Substitutions in a minibinder against a fungal glutathione peroxidase

The starting design is a 72-residue minibinder that rests its first two helices, and the loop between them, against a glutathione peroxidase from Agaricomycetes. All structures and binding outcomes here come from computation, not experiment.

Target: MAVKDTVETAIAGNTITIFSKTYCPYCRRAKALLKEEFPEAKTEILELDDMDEGSAIQDYLWEKTKQRSVPNIFINQKHVGGCDAVVALNSQGKLAELVASA

Starting design: SHWTAAQVIEVLNDSVTHLSRPVVPPDILAAHVKLFEEAERDARVAPMSEKDRAEIERLLRQVRAMLERHMQ

Modelled complex:
Amino acid sequence: MAVKDTVETAIAGNTITIFSKTYCPYCRRAKALLKEEFPEAKTEILELDDMDEGSAIQDYLWEKTKQRSVPNIFINQKHVGGCDAVVALNSQGKLAELVASA
Amino acid sequence: SHWTAAQVIEVLNDSVTHLSRPVVPPDILAAHVKLFEEAERDARVAPMSEKDRAEIERLLRQVRAMLERHMQ
Repeated sequence: MAVKDTVETAIAGNTITIFSKTYCPYCRRAKALLKEEFPEAKTEILELDDMDEGSAIQDYLWEKTKQRSVPNIFINQKHVGGCDAVVALNSQGKLAELVASA
Repeated sequence: SHWTAAQVIEVLNDSVTHLSRPVVPPDILAAHVKLFEEAERDARVAPMSEKDRAEIERLLRQVRAMLERHMQ
């Protein structure tokens, strides 16, 4: 499956899509927050360090969003950003609005 | 841990990026201490080229210094 198809299928098919790396502390923080706050939201996590095409996926995400870094997070097909963005939106109550907007 | 040389380099470069921030949350800092210890351990046993070994030794020195700065 082409990189574009992999990325777009994950984003379209899930309430929460997290592009992540297994070792990354900010990825672990974001995953923990989203799991705690939205345990029933359909979530797909792509661990890019475990995927042969992981680097190519990051290049595609850069072209799509202008963010190459992980965590790279989408909620209901909207690009939220990284760990700092998720934490800030959650503190404002706006993350719940995004998850519910489906 | 069973990181290859390439994985060790990637992890240490990630640490450089995150530890370059002026303020690092304590839990993130603690996680990078653990990543550093794992990288140091795996670097002793992983097969690697002399080029990769030199790069890893440089990154280990850099990350150690950054961790020490944040822990002051």

The binder's first helix meets the target's K21, Y23 and Y26. Its loop reaches the target's Y26, R29 and D84, and its second helix covers the target's P25, Y26 and R29. Both chains have a P25. Each candidate is made from the best design so far and compared with it, and all substitutions are in the binder.

Are E10P and P25D together likely to make the binder stickier? E10, in the first helix, forms a salt bridge with the target's K21 and touches its Y23, while the binder's loop residue P25 leans on the target's R29.

Prediction: No, likely far less sticky, with no reliable bound arrangement. Proline may disrupt the helix and aspartate may loosen the loop, but their effects cannot be separated.

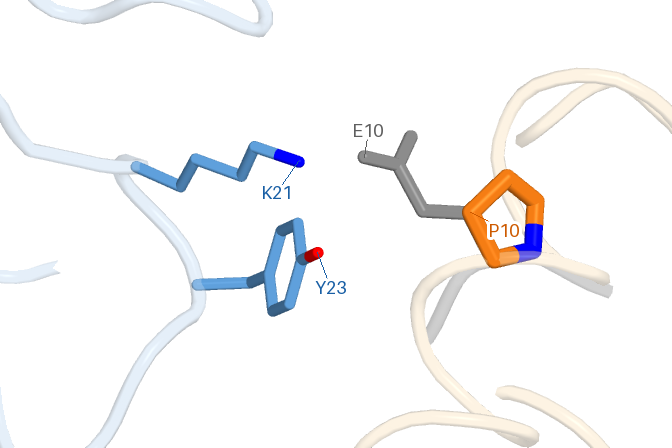
E10P laid onto the earlier pose near the target's K21 and Y23, with the old side chain gray, the new one orange and target residues blue. Here and below, any dashes link polar atoms that lie close in one sampled model; a bond that most other predictions lack is treated as absent in the text.

Does combining R21P and P25K raise, lower or preserve binding? In the binder's loop, R21 lies against and hydrogen-bonds to the target's Y26 and pairs with its D84, and P25 touches the target's R29.

Prediction: It lowers it sharply, leaving the placement uncertain. Proline cannot replace arginine's salt bridge, and lysine may be repelled by the target's R29.

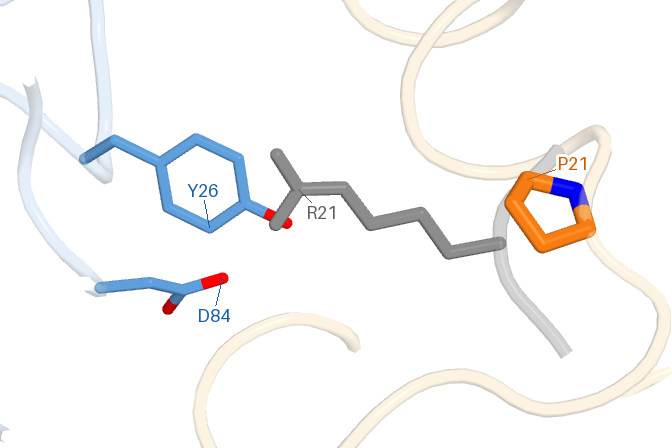
R21P with the target's Y26 and D84.

Is the candidate with D14K and A31R an improvement? D14, in the first helix, rests on the target's Y23, and A31, in the second, on the target's P25.

Prediction: No, a large step backward, with no dependable docking. Lysine brings positive charge near the target's K21, and arginine may be too bulky for alanine's place.

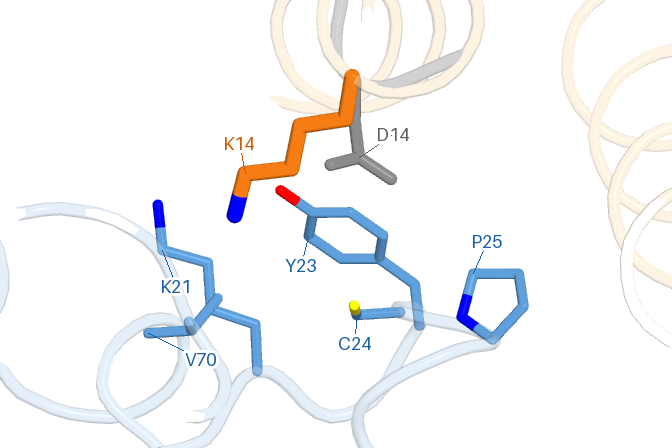
D14K laid onto the earlier pose, with the target's K21, Y23, C24, P25 and V70.

Do I28M and L35M together tend to improve or spoil binding? In the second helix, I28 nestles against the target's P25, Y26 and R29, and L35 also meets the target's P25.

Prediction: They tend to spoil it, and the pose becomes uncertain. Methionine is still hydrophobic, but its flexible chain may fit less snugly at either position.

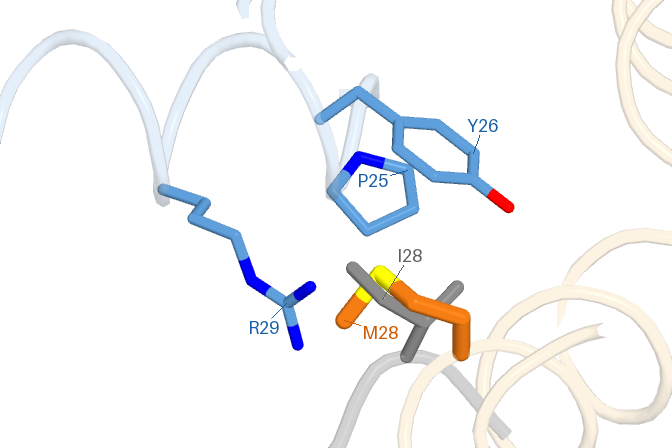
I28M with the target's P25, Y26 and R29.

How does L35Y affect complex formation? It replaces the binder's leucine beside the target's P25 with an aromatic residue.

Prediction: Complex formation is disfavoured, and no trustworthy pose emerges. Tyrosine's larger, rigid ring probably suits this spot less well than leucine.

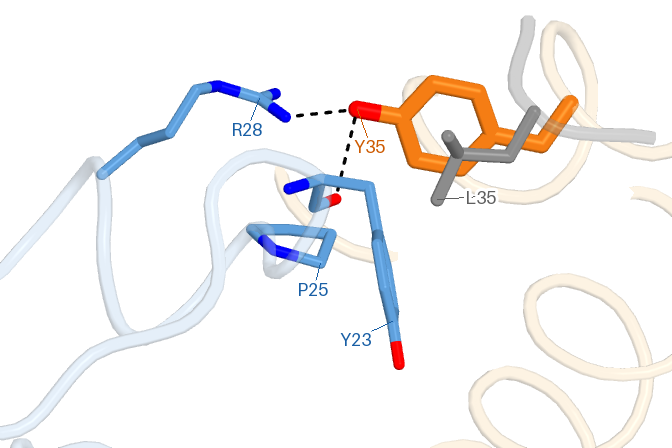
L35Y with the target's Y23, P25 and R28.

Is E10T likely to make the binder stickier? The glutamate being replaced pairs with the target's K21 and lies against its Y23.

Prediction: Yes, likely stickier, and this becomes the best design so far. T10 only grazes those residues, but the binder's D14 now forms a salt bridge with the target's K21 and a hydrogen bond to its Y23, and the binder's L35 also reaches that tyrosine. The gain plausibly comes from these other contacts more than from threonine's own.

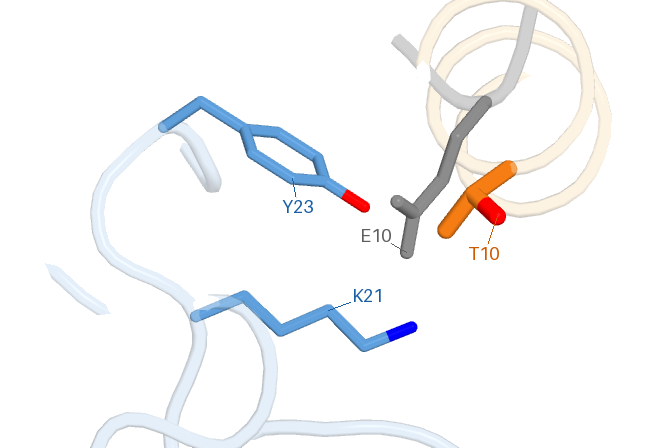
E10T with the target's K21 and Y23.

Does A54K raise, lower or preserve binding? A54 sits in the third helix and has no lasting contact with the target.

Prediction: It roughly preserves it. Lysine makes no lasting contact either, probably explaining the indifference, and is not kept.

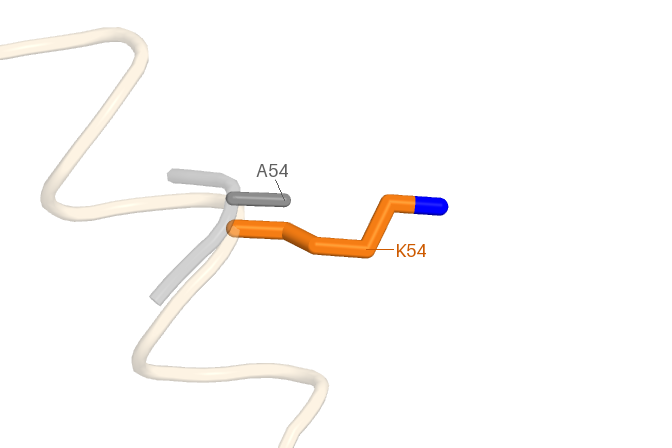
A54K, with no target residue close enough to draw.

Is D14I an improvement on the best design so far? D14 now pairs with the target's K21 and both touches and hydrogen-bonds to its Y23.

Prediction: No, a major step backward, without a reliable pose. Isoleucine offers hydrophobic surface but neither charge nor hydrogen bonding, which suggests that aspartate's polar contacts matter greatly.

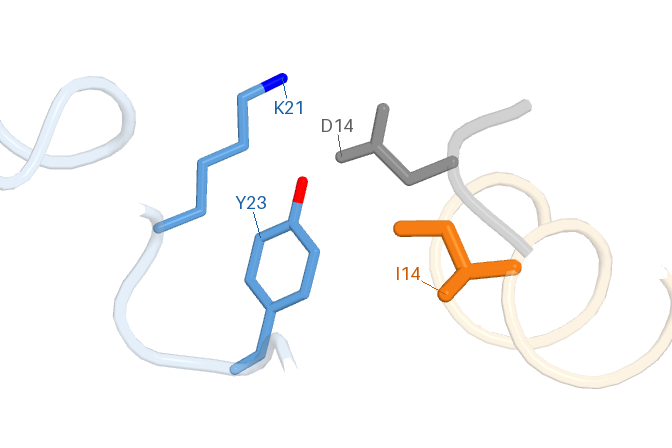
D14I with the target's K21 and Y23.

Do H18D and P26A together tend to improve or spoil binding? H18, in the first helix, lies against the target's Y26 and hydrogen-bonds to the backbone of its V70. The binder's P26, in the second helix, has no stable target contact.

Prediction: They tend to improve it greatly, and both join E10T in the best design so far. D18 still touches the target's Y26 but lacks the backbone hydrogen bond, and A26 makes no stable contact. These contacts do not explain the gain, and neither substitution can be credited alone.

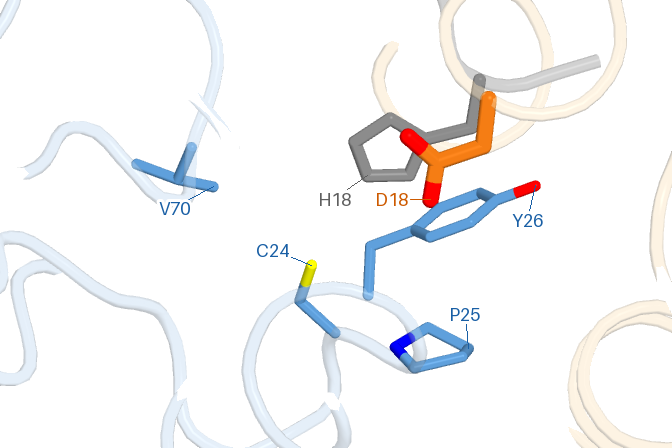
H18D with the target's C24, P25, Y26 and V70.

What do I28T and L35I do to complex formation? The binder's I28 touches the target's P25, Y26 and R29, and its L35 spans the target's Y23 and P25.

Prediction: Complex formation is strongly disfavoured, with no clear placement. Threonine is smaller and more polar than isoleucine, while L35I moves a branch toward the backbone. Either could loosen the fit around the target's proline.

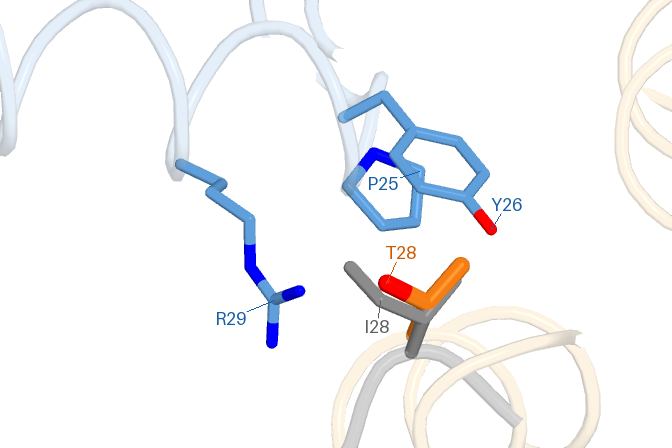
I28T laid onto the earlier pose, with the target's P25, Y26 and R29.

Are V11A and D27W together likely to make the binder stickier? V11, in the first helix, rests on the target's Y23, and D27, in the second, forms a salt bridge with the target's R29.

Prediction: No, likely much less sticky, and the docking is unreliable. Alanine offers less surface, and tryptophan exchanges a complementary charge for bulk. Either or both may be responsible.

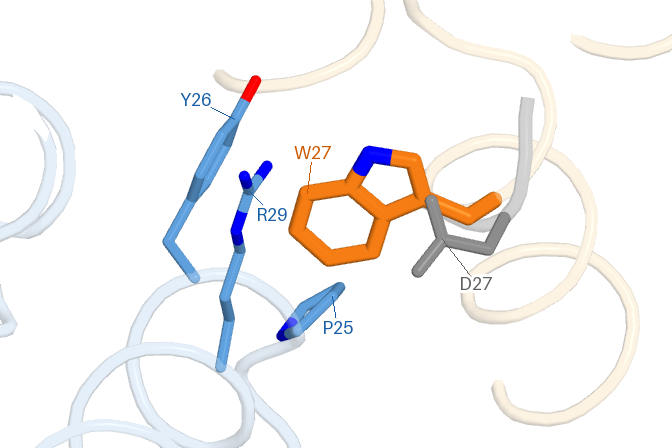
D27W with the target's P25, Y26 and R29.

Does combining V24I and I28D raise, lower or preserve binding? The binder's loop residue V24 just brushes the target's Y26, while I28 sits against the target's P25, Y26 and R29.

Prediction: It lowers it greatly, and no convincing pose remains. Burying aspartate against proline and tyrosine rings is probably costly even with an arginine nearby, though V24I may contribute.

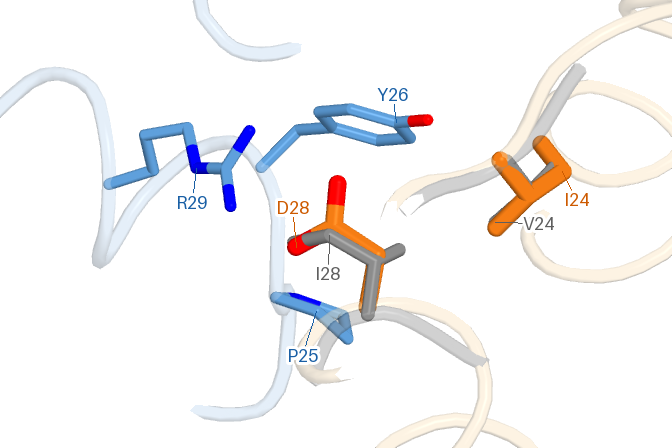
I28D and V24I laid onto the earlier pose, with the target's P25, Y26 and R29.

Is the candidate with V11I and V23I an improvement? The binder's V11 contacts the target's Y23, and its loop residue V23 skims the target's Y26.

Prediction: No, it is on par, and neither is kept. I11 still meets the target's Y23, while I23 has no persistent contact. There seems to be room for slightly larger side chains, but no evident reward.

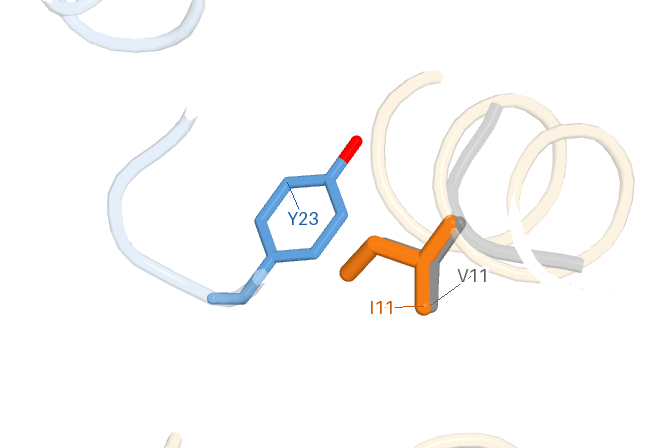
V11I with the target's Y23.

Do R21M and P25G together tend to improve or spoil binding? In the binder's loop, R21 lies along the target's Y26 and pairs with its D84, and P25 meets the target's R29.

Prediction: They tend to spoil it badly, leaving the pose in doubt. Methionine is long but uncharged, and glycine is far more flexible than proline, so the loop may lose its anchor, its shape or both.

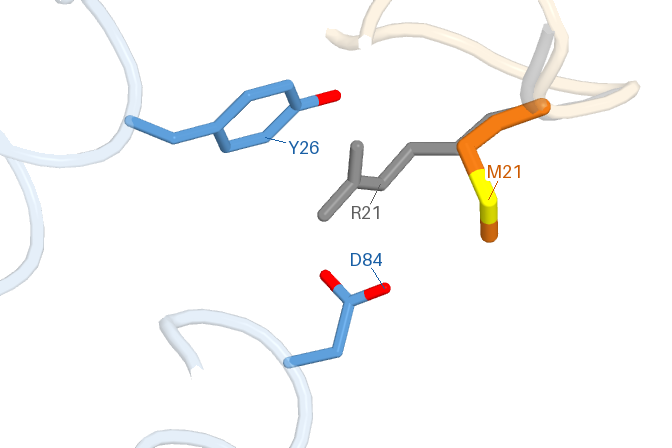
R21M laid onto the earlier pose, with the target's Y26 and D84.

How do I28V and A31V affect complex formation? Both binder positions face the target's P25, and I28 also touches its Y26 and R29.

Prediction: Complex formation is heavily disfavoured, with no dependable arrangement. One side chain shrinks and the other grows, perhaps leaving a gap at 28 or crowding 31. Staying hydrophobic is apparently not enough.

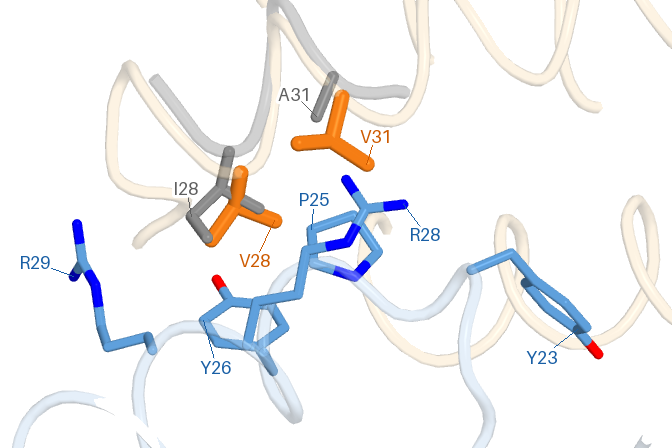
I28V and A31V with the target's Y23, P25, Y26, R28 and R29.

Is D14E likely to make the binder stickier? It lengthens the acid that pairs with the target's K21 and both touches and hydrogen-bonds to its Y23.

Prediction: No, likely less sticky. E14 keeps the salt bridge and hydrogen bond, but now lies against the target's K21 instead of its Y23. Aspartate's shorter reach seems to fit the tyrosine better.

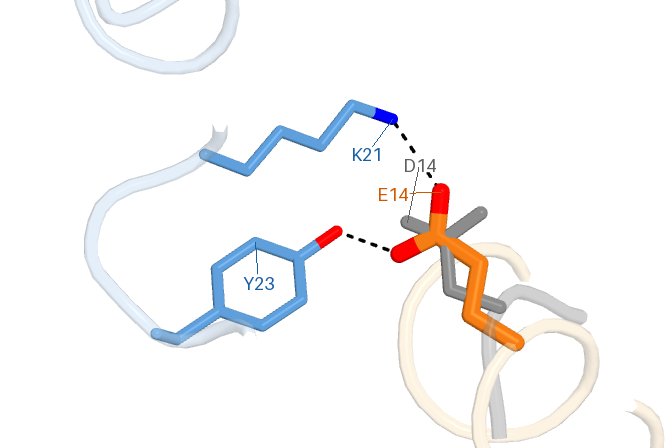
D14E with the target's K21 and Y23.

Does T10E raise, lower or preserve binding? The binder's T10 has only glancing contact with the target's K21 and Y23, and this substitution restores the starting residue.

Prediction: It roughly preserves it, and T10 stays. E10 touches the target's K21 and regains the salt bridge without clear benefit. Threonine's earlier advantage therefore seems to depend on the surrounding sequence, which now includes H18D and P26A.

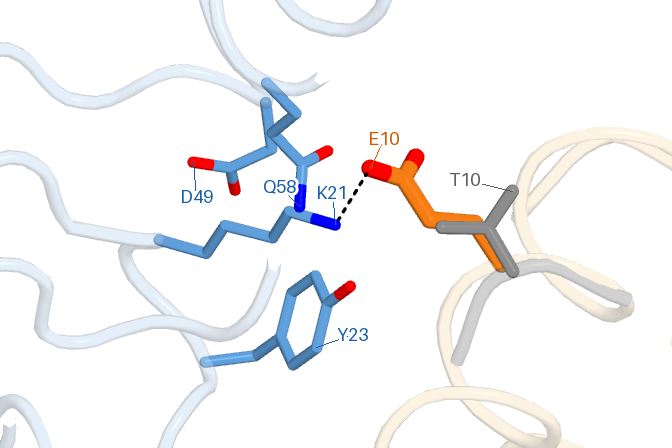
T10E with the target's K21, Y23, D49 and Q58.

Is D18V an improvement on the best design so far? The binder's D18 rests against the target's Y26.

Prediction: No, a step backward. V18 still touches that tyrosine, and the binder's R21 gains a hydrogen bond to it, but the binder's P25 loses contact with the target's R29. Valine may shift the adjoining loop, or aspartate's charge may help in ways the contacts do not show.

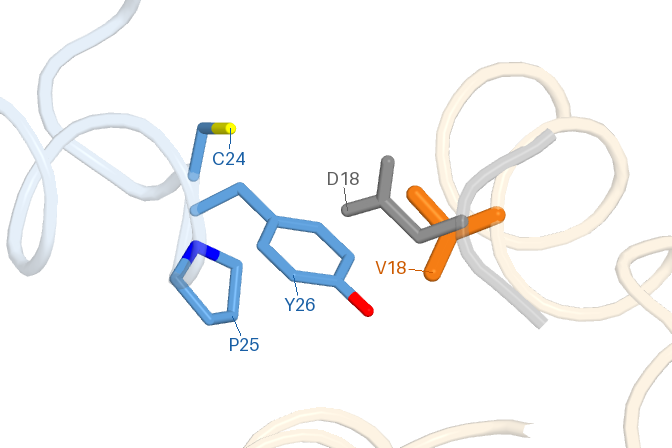
D18V with the target's C24, P25 and Y26.

Does E57D tend to improve or spoil binding? E57 lies in the third helix, without sustained target contact.

Prediction: It seems to do neither, and is not kept. D57 also stays off the interface, so shortening the acid probably matters little.

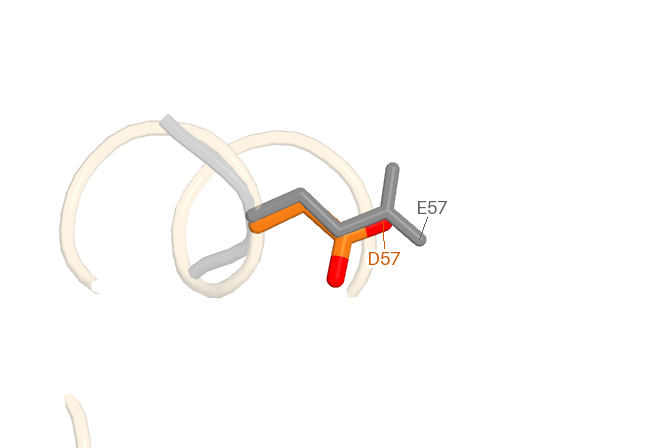
E57D, with no target residue near enough to draw.

The best design overall carries E10T, H18D and P26A. It is predicted to bind far better than the start, with a confidently modelled interface.

Final design: SHWTAAQVITVLNDSVTDLSRPVVPADILAAHVKLFEEAERDARVAPMSEKDRAEIERLLRQVRAMLERHMQ

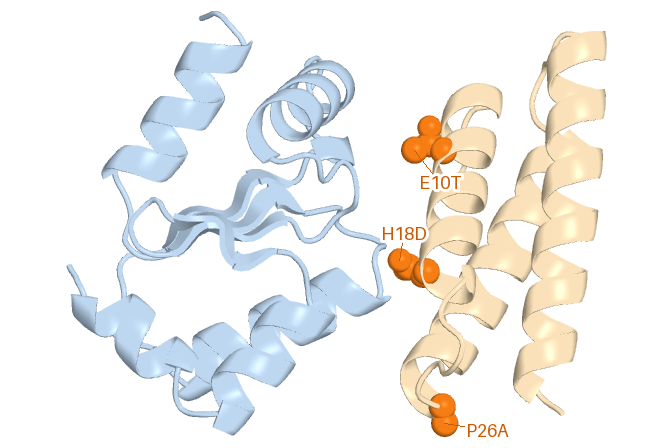
The final complex, with the target pale blue, the binder pale orange and side chains that differ from the start as orange spheres.

For this target, the predictions favor a close hydrophobic fit flanked by complementary charges. The binder's I28, A31, H32 and L35 cover the target's P25, with I28 extending to its Y26 and R29. The target's Y23 takes leucine at binder position 35 and valine or isoleucine at 11. Around these, binder position 14 favors a short acid facing the target's K21 and Y23, and position 18 favors aspartate over valine beside its Y26. The binder's R21 pairs with the target's D84, while its D27 and P25 meet the target's R29.

The predictions argue against lengthening or neutralizing the binder's D14, or putting tyrosine at 35. They also discourage reshaping I28 and A31 or replacing R21, P25 and D27, although those were changed only in paired substitutions. Position 10 accepts threonine or glutamate in the final design, and the substitutions tried in the third helix make little predicted difference.